Biochemist: The target is the proline dehydrogenase transcriptional activator.

Target sequence: MANSHKTDDLDHFDLKILEALSEDGRMSVLQLSKRVGLSKTPCQTRLKRLVDEGYILGFRAVLNPQKLGVDHIAFAEVKLSDTREKALEEFNTAVRKIKEVEECHMIAGAFDYLLKVRTSDIRKYRRVLGEKISSLPSVSNTSTFVVMQSVKETGI

Starting binder: EEEEDEDEVVERKKEKKEFNIAGKKVTAEFEIVVSKKNNDFAGAGYEDGKLVIYVRAKSKELAEKWFKEMLEIVLSVAEELEKARR

The predicted pose of the binder on its target:
């Protein structure tokens, strides 16, 4: 039997914990408890529940792509020749395997998918687009838009 | 004070061209815009025998650089997609 969840029952302490950690994921339980107005133990219990129930998906470093040499972003609009459910599932399965595709969204509009592609430079992007993206199941056309400047980019 | 009320387009060039890609005649439409406004843009797409490049940049040198990059991208895409259809 799957565990029952009260996904709608976050109280104001839970929300403050989520907000504080969204700003600083390395905050200690002691710092967090002081921030939200709880003693340490109930704060720790709430944090564990928020992770266990999936409100917090995890913790990771937010890396600087410019310093790591991966600050090239391009968006690809992709249209499929076949948009039946099975063809969409095949595309979805295949696109998840492409590490350079940072985001992939099914779009209601003139094209079917919008991909955010991160690479070290435009030559690598060109190779990824040709070898990995254009070869995805049912791809009939693509359009590329190069990011000239990332004005605001934040992790989730 | 009164706002500058126009895109300061210095030059606009439109061109049509044909390529043979993987045995298929492919038509191309290019548009290159030089504009003093800070609104640079580079994009390219390929669909069913037609490729399109649009570039807008603040100088002619920059516009030509981006055009070359977009051309290399879209020719590579066209080759891959047309080969897959054979």
């Amino acid at each position: 039997m799957a565990n029952s969840h009260k996904t709608d029952d976050l109280d104001h302490f839970d929300l403050k914990i989520l907000e504080a950690l969204s700003e600083d994921g390395r905050m200690s339980v002691l710092q967090l408890s002081k921030r939200v107005g709880l003693s340490k133990t109930p704060c720790q219990t709430r944090l564990k529940r928020l992770v266990d129930e999936g409100y917090i998906l995890g913790f990771r470093a937010v890396l600087n792509p410019q310093k790591l040499g991966v600050d090239h972003i391009a968006f690809a609009e992709v249209k499929l020749s076949d948009t039946r459910e099975k063809a969409l599932e095949e595309f979805n399965t295949a696109v998840r395997k492409i590490k350079e595709v940072e985001e992939c969204h099914m779009i209601a509009g003139a094209f079917d998918y919008l991909l955010k592609v991160r690479t070290s430079d435009i030559r690598k992007y060109r190779r990824v687009l040709g070898e990995k993206i254009s070869s995805l199941p049912s791809v009939s056309n693509t359009s590329t838009f190069v990011v000239m400047q990332s004005v605001k980019e934040t992790g989730i | 004070e009164e706002e500058e009320d126009e895109d300061e387009v210095v030059e606009r060039k439109k061109e049509k061209k044909e390529f043979n890609i993987a045995g298929k005649k492919v038509t191309a439409e290019f548009e290159i815009v030089v504009s003093k406004k800070n609104n640079d843009f580079a994009g390219a797409g390929y669909e069913d025998g037609k490729l399109v490049i649009y570039v807008r940049a603040k100088s002619k040198e920059l516009a030509e650089k981006w055009f070359k990059e977009m051309l290399e991208i879209v020719l590579s895409v066209a080759e891959e997609l047309e080969k897959a259809r054979r």

Structural biologist: All structures and outcomes here are computed, not measured, and real binding may differ.

Biochemist: The first variant combines D40->P in a binder loop with V77->S in helix 2. The starting design has no reliable placement, so neither old residue has known contacts. Better, worse or a tie?

Structural biologist: Far better, as predicted, and it becomes the parent. P40 rests on target M148, while S77 lies against target L129 and hydrogen-bonds to S134 and T142. Proline may stiffen the loop, and serine offers a hydroxyl that valine lacks.

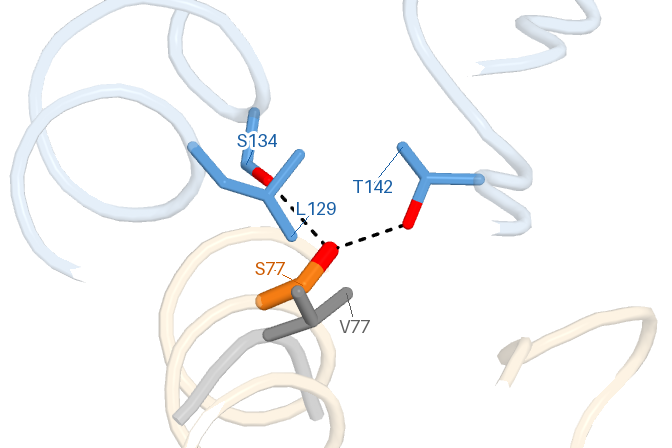
V77->S beside target L129, S134 and T142, with the old side chain gray, the new one orange and target residues blue. Dashes in these pictures mark polar contacts in a single prediction; a bond that most other predictions lack is treated as absent in the text.

Biochemist: Next come A44->L, E47->I and D48->V. In strand 3, A44 pairs backbones with target T144 and E47 touches target N141, which loop residue D48 grazes. Are these replacements beneficial?

Structural biologist: No, they are predicted to be severely detrimental, leaving no convincing placement. Leucine may crowd the paired strands, or greasy side chains may suit the polar N141 poorly.

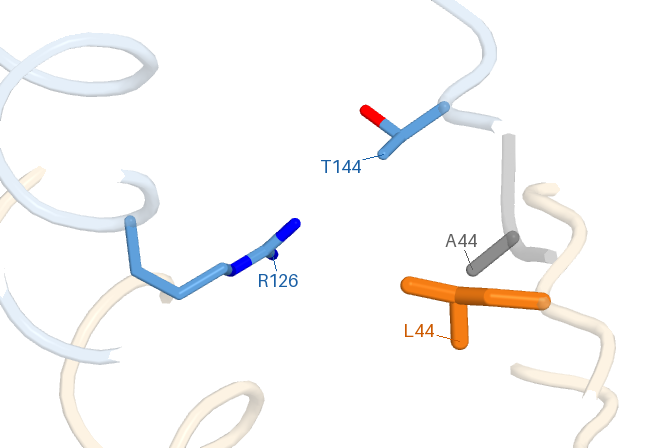
A44->L with target R126 and T144.

Biochemist: G45 skims target T142 and S143, and I73 in helix 2 sits against target I122, Y125 and R126. Does G45->S with I73->V outperform the parent?

Structural biologist: Yes, in the model, and it is the new parent. S45 packs against S143, and V73 adds target T144 to its neighbors. Binder M70 reaches target I122, and binder S76 bonds to the R126 backbone. Serine may steady the strand, or the smaller valine may let the helix settle.

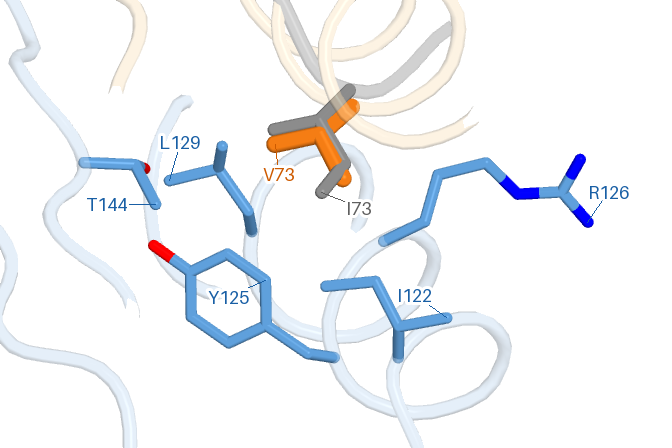
I73->V amid target I122, Y125, R126, L129 and T144.

Biochemist: Evaluate P40->E, E47->D and D48->N. P40 covers target M148, E47 hydrogen-bonds to target N141, and D48 brushes target S140.

Structural biologist: The variant probably underperforms by a wide margin. D47 keeps the bond and N48 grazes N141, but E40 hardly reaches M148. Losing proline's nonpolar contact is a plausible cause.

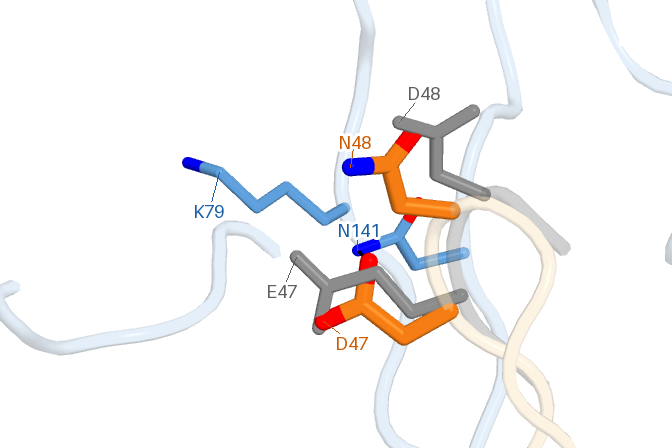
E47->D and D48->N near target K79 and N141.

Biochemist: Tell me whether S76->Q with L81->R affects binding. S76 bonds to the backbone of target R126, and L81 lies across target S134, V139, S140 and N141.

Structural biologist: It seems to: predicted binding weakens sharply, and the model cannot settle on a complex. Arginine may be too long and charged for the spot by V139, though glutamine could contribute.

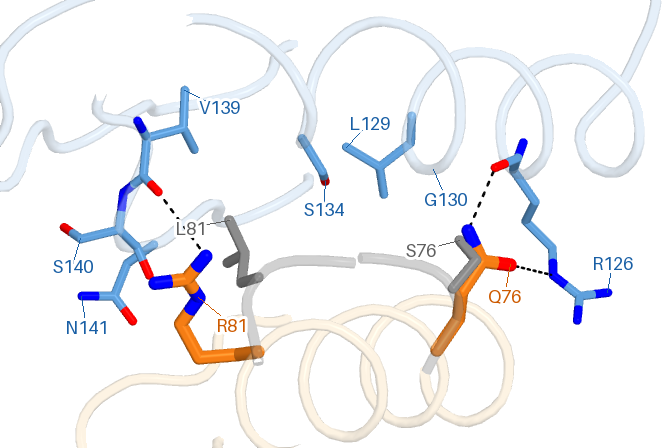
L81->R and S76->Q with target R126, L129, G130, S134, V139, S140 and N141.

Biochemist: How would you tag P40->A, W66->Q and K83->E? Both P40 and helix residue W66 touch target M148, while K83 has no lasting contact.

Structural biologist: Far worse in the prediction, with no dependable placement. Methionine's flexible, nonpolar side chain packs well against rings, and removing these rings probably leaves it uncovered.

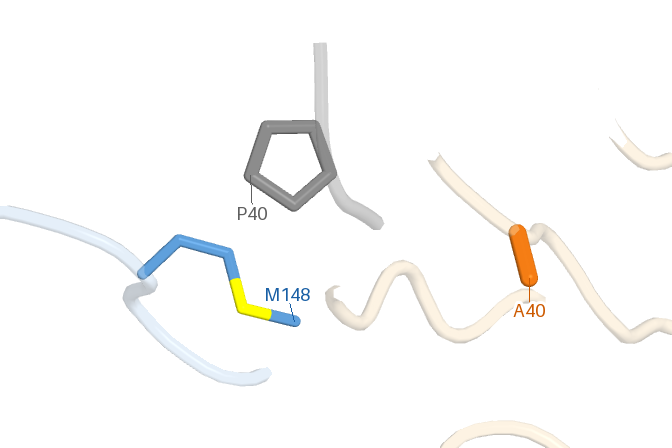
P40->A by target M148, with the variant overlaid on the parent's pose.

Biochemist: Is combining Y46->L, E72->D and L81->I beneficial? Y46 pairs backbones with target T142, E72 forms a salt bridge with target R126, and L81 occupies the patch around target V139.

Structural biologist: No, it is expected to be detrimental. The pairing and salt bridge survive, but I81 loses target S134, and binder E47 loses its bond to target N141. Binder E80 trades target S135 for G130. These shifts don't single out a cause.

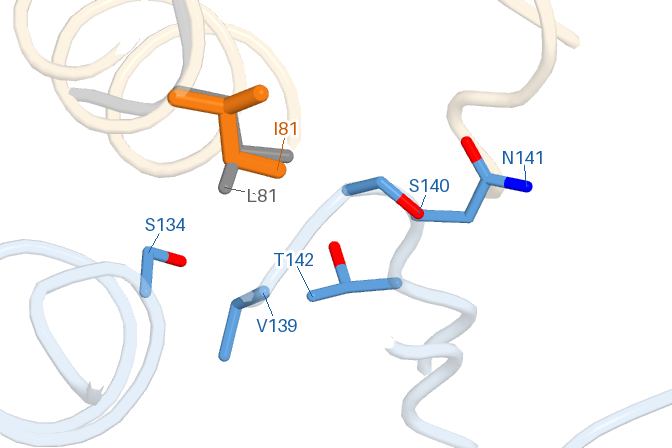
L81->I with target S134, V139, S140, N141 and T142.

Biochemist: Now L81->I comes with A42->M and E47->Q. L81 again starts by target V139, A42 touches and pairs backbones with target V146, and E47 bonds to target N141. Does this outperform the parent?

Structural biologist: Yes, it is predicted to, and all three replacements carry forward. M42 keeps the V146 contacts and extends to target M148, perhaps adding useful nonpolar cover. Q47 touches N141 without the bond, I81 again loses target S134, and binder M70 moves from target I122 to T144. Since isoleucine appears in both a loss and a gain, its own effect is unclear.

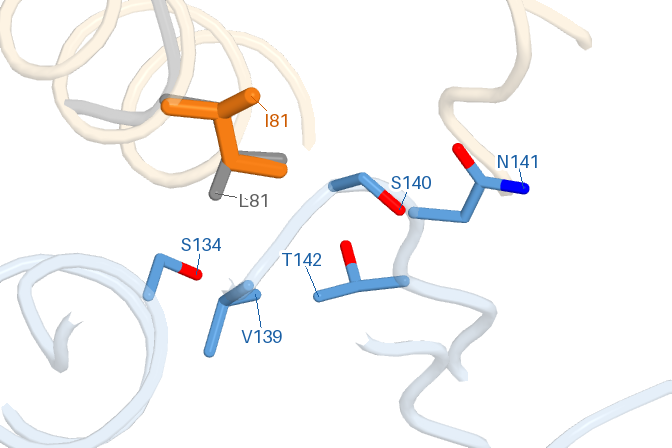
L81->I in this variant, with target S134, V139, S140, N141 and T142.

Biochemist: Evaluate P40->I with E72->Y, which replaces the proline on target M148 and the salt bridge partner of target R126.

Structural biologist: It probably falls far below the parent, and no trustworthy complex emerges. Isoleucine is nonpolar but cannot constrain a loop as proline does, and tyrosine may be too bulky beside R126.

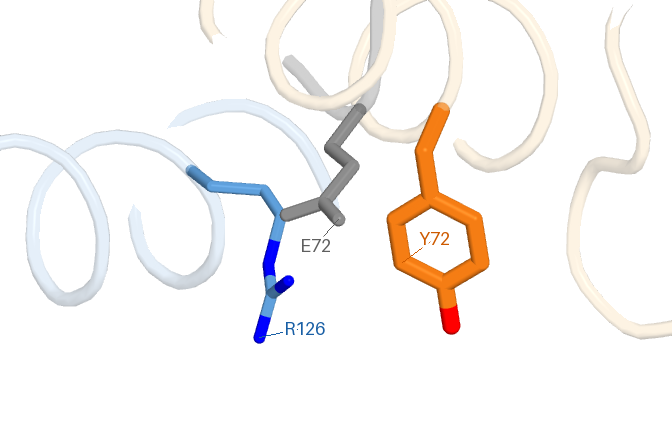
E72->Y by target R126, with the variant overlaid on the parent's pose.

Biochemist: Does E72->Q with R85->L affect binding? E72 has that same salt bridge, and R85 in helix 2 hydrogen-bonds to the backbone of target S140.

Structural biologist: It doesn't appear to in the model, so the parent stays. Q72 only grazes R126 and L85 has no steady partner, while the backbone of binder D48 gains a bond to target N141. Both lost interactions seem dispensable, unless that gain compensates.

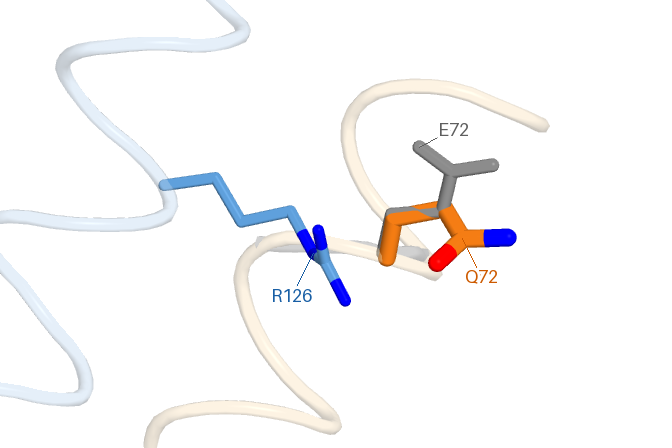
E72->Q next to target R126.

Biochemist: Tag F41->I, A44->R and I81->R. F41 in strand 3 leans on target F145, A44 pairs with target T144, and I81 touches target V139, S140 and N141.

Structural biologist: Far worse, by prediction, with the placement uncertain. Arginine at 81 and a large residue at 44 each accompany a collapse again. Crowding is plausible, as is the loss of aromatic packing on F145.

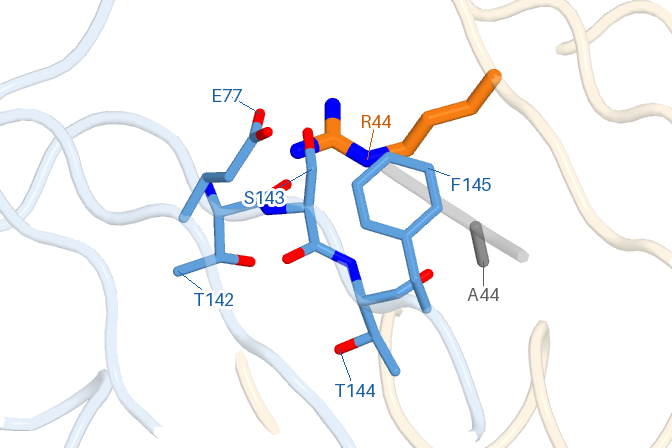
A44->R with target E77, T142, S143, T144 and F145, with the variant overlaid on the parent's pose.

Biochemist: Can Y46->F with V73->F be considered beneficial? Y46 pairs with target T142, and V73 nestles among target I122, Y125, R126 and T144.

Structural biologist: No, it is predicted to be very detrimental, with no clear docking arrangement. A phenyl ring probably overfills the valine's space, although the missing tyrosine hydroxyl could also matter.

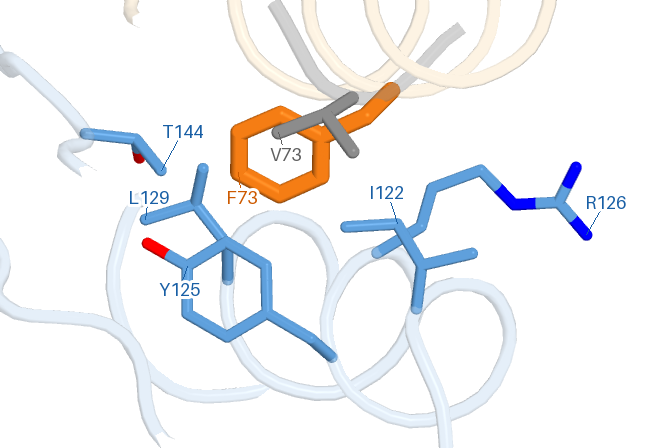
V73->F amid target I122, Y125, R126, L129 and T144, with the variant overlaid on the parent's pose.

Biochemist: A44 pairs with target T144, and M70 packs against T144 and V146. Does A44->G with M70->Q outperform the parent?

Structural biologist: No, it underperforms heavily in the model. G44 keeps the pairing, and Q70 bonds to the T144 backbone but gives up methionine's packing. A hydrogen bond may not repay that loss, and glycine may loosen the strand.

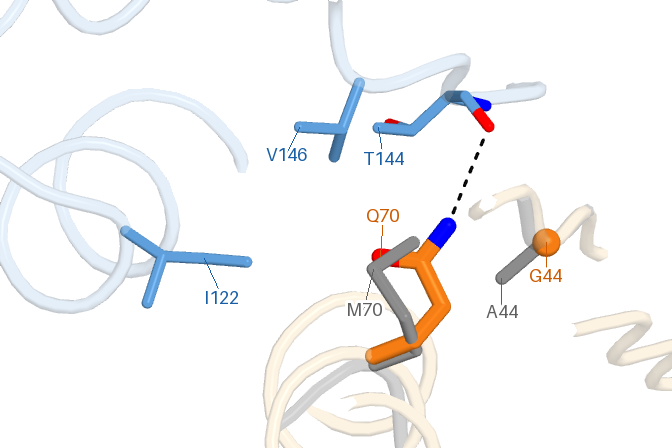
M70->Q and A44->G with target I122, T144 and V146.

Biochemist: Evaluate F41->E, A44->N and S76->A. F41 contacts target F145, A44 pairs with target T144, and S76 now just skims target R126 and G130.

Structural biologist: The variant probably underperforms. E41 loses steady contact, N44 keeps the pairing and adds a bond to the T144 backbone, and A76 behaves like serine. Binder M70 shifts from T144 to target I122. The lost aromatic contact may explain the drop, though it isn't isolated.

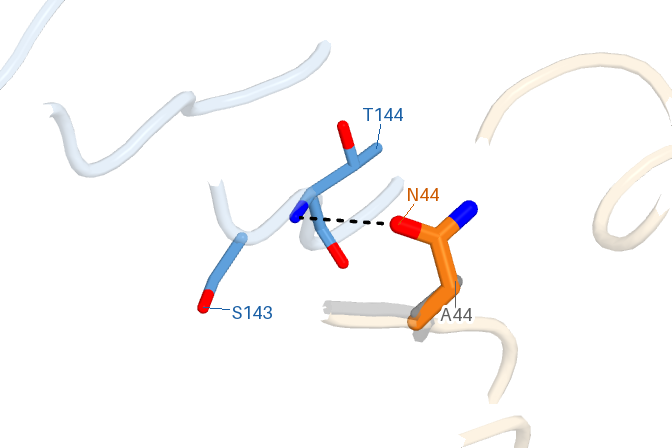
A44->N beside target S143 and T144.

Biochemist: Tell me whether M42->Q, Y46->R and M70->F affect binding. M42 covers target V146 and M148, Y46 pairs with target T142, and M70 touches target T144 and V146.

Structural biologist: They seem to: computed binding weakens greatly, and the placement becomes unreliable. Polar glutamine and rigid phenylalanine may fit around V146 less well than pliable methionines, and arginine could disturb the strand.

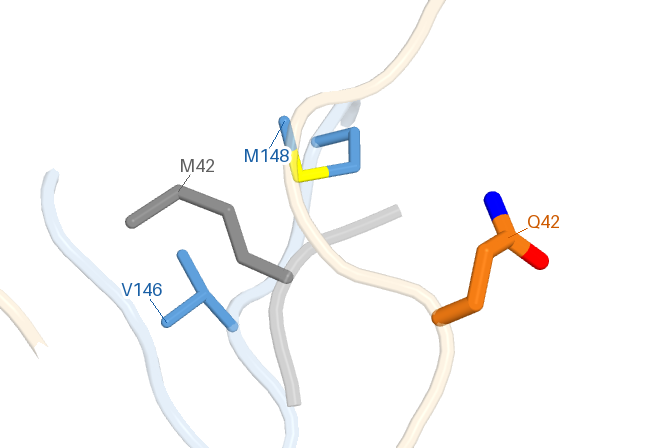
M42->Q by target V146 and M148, with the variant overlaid on the parent's pose.

Biochemist: What tag goes on G43->Y, S45->D and E72->D? G43 brushes target T144 and F145, S45 rests on target S143, and E72 bridges to target R126.

Structural biologist: Far worse, the prediction says. Y43 packs against F145 and D45 bonds to S143, while D72 hardly reaches R126 and binder R85 loses its bond to target S140. Similar losses were tolerated earlier, so bulk or charge on the strand is the likelier cause, despite the added contacts.

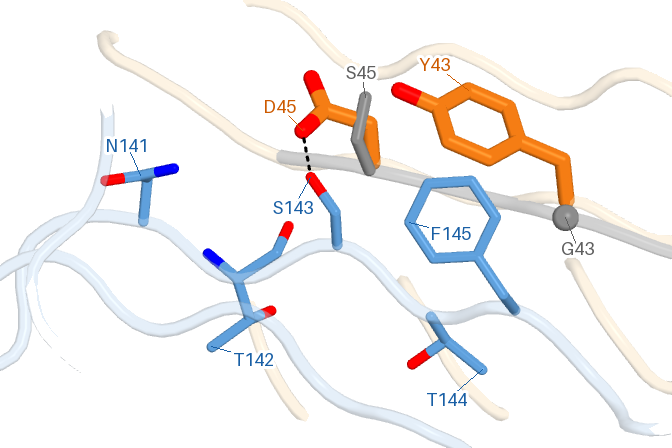
S45->D and G43->Y along target N141, T142, S143, T144 and F145.

Biochemist: Is M42->A with S76->D beneficial? M42 touches target V146 and M148, and S76 grazes target R126 and G130.

Structural biologist: No, it is predicted to be inconsequential. A42 keeps V146 but loses M148, D76 forms a salt bridge with R126, and binder R85 lets go of target S140. These changes may cancel, or each may matter little.

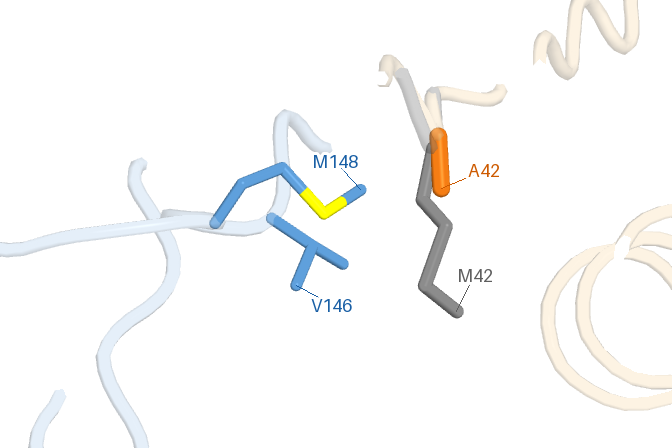
M42->A beside target V146 and M148.

Biochemist: Which design comes out best, and what does this target want?

Structural biologist: The best carries D40->P, A42->M, G45->S, E47->Q, I73->V, V77->S and L81->I. Its modelled interface is confident, and its predicted binding is far better than the start's.

Final binder: EEEEDEDEVVERKKEKKEFNIAGKKVTAEFEIVVSKKNNPFMGASYQDGKLVIYVRAKSKELAEKWFKEMLEVVLSSAEEIEKARR

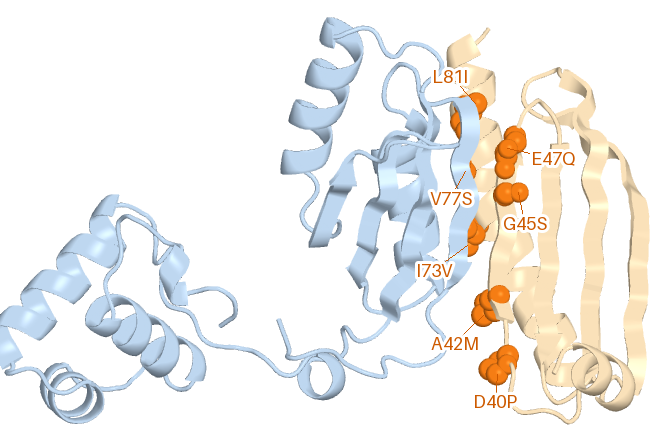
The whole final complex, with the target pale blue, the binder pale orange and side chains that differ from the start as orange spheres.

Structural biologist: The predictions favor a binder strand whose backbone at 42, 44 and 46 pairs with target V146, T144 and T142. Along it, they favor aromatic F41 against target F145, small G43, A44 and S45, and tyrosine at 46. Binder P40 and W66 cover target M148, helped by M42, where alanine can also serve.

On the binder helix, they favor flexible, nonpolar M70 by target V146, compact V73 by target I122 and Y125, small, polar S77 bonding to target S134 and T142, and isoleucine or leucine at 81 by target V139. Binder E72's salt bridge and R85's hydrogen bond look optional.

They disfavor replacing P40 or A44, an aromatic ring at 73, arginine at 81, and trading nonpolar packing for polar contacts. Because every variant combines replacements, each preference for a single position remains an inference.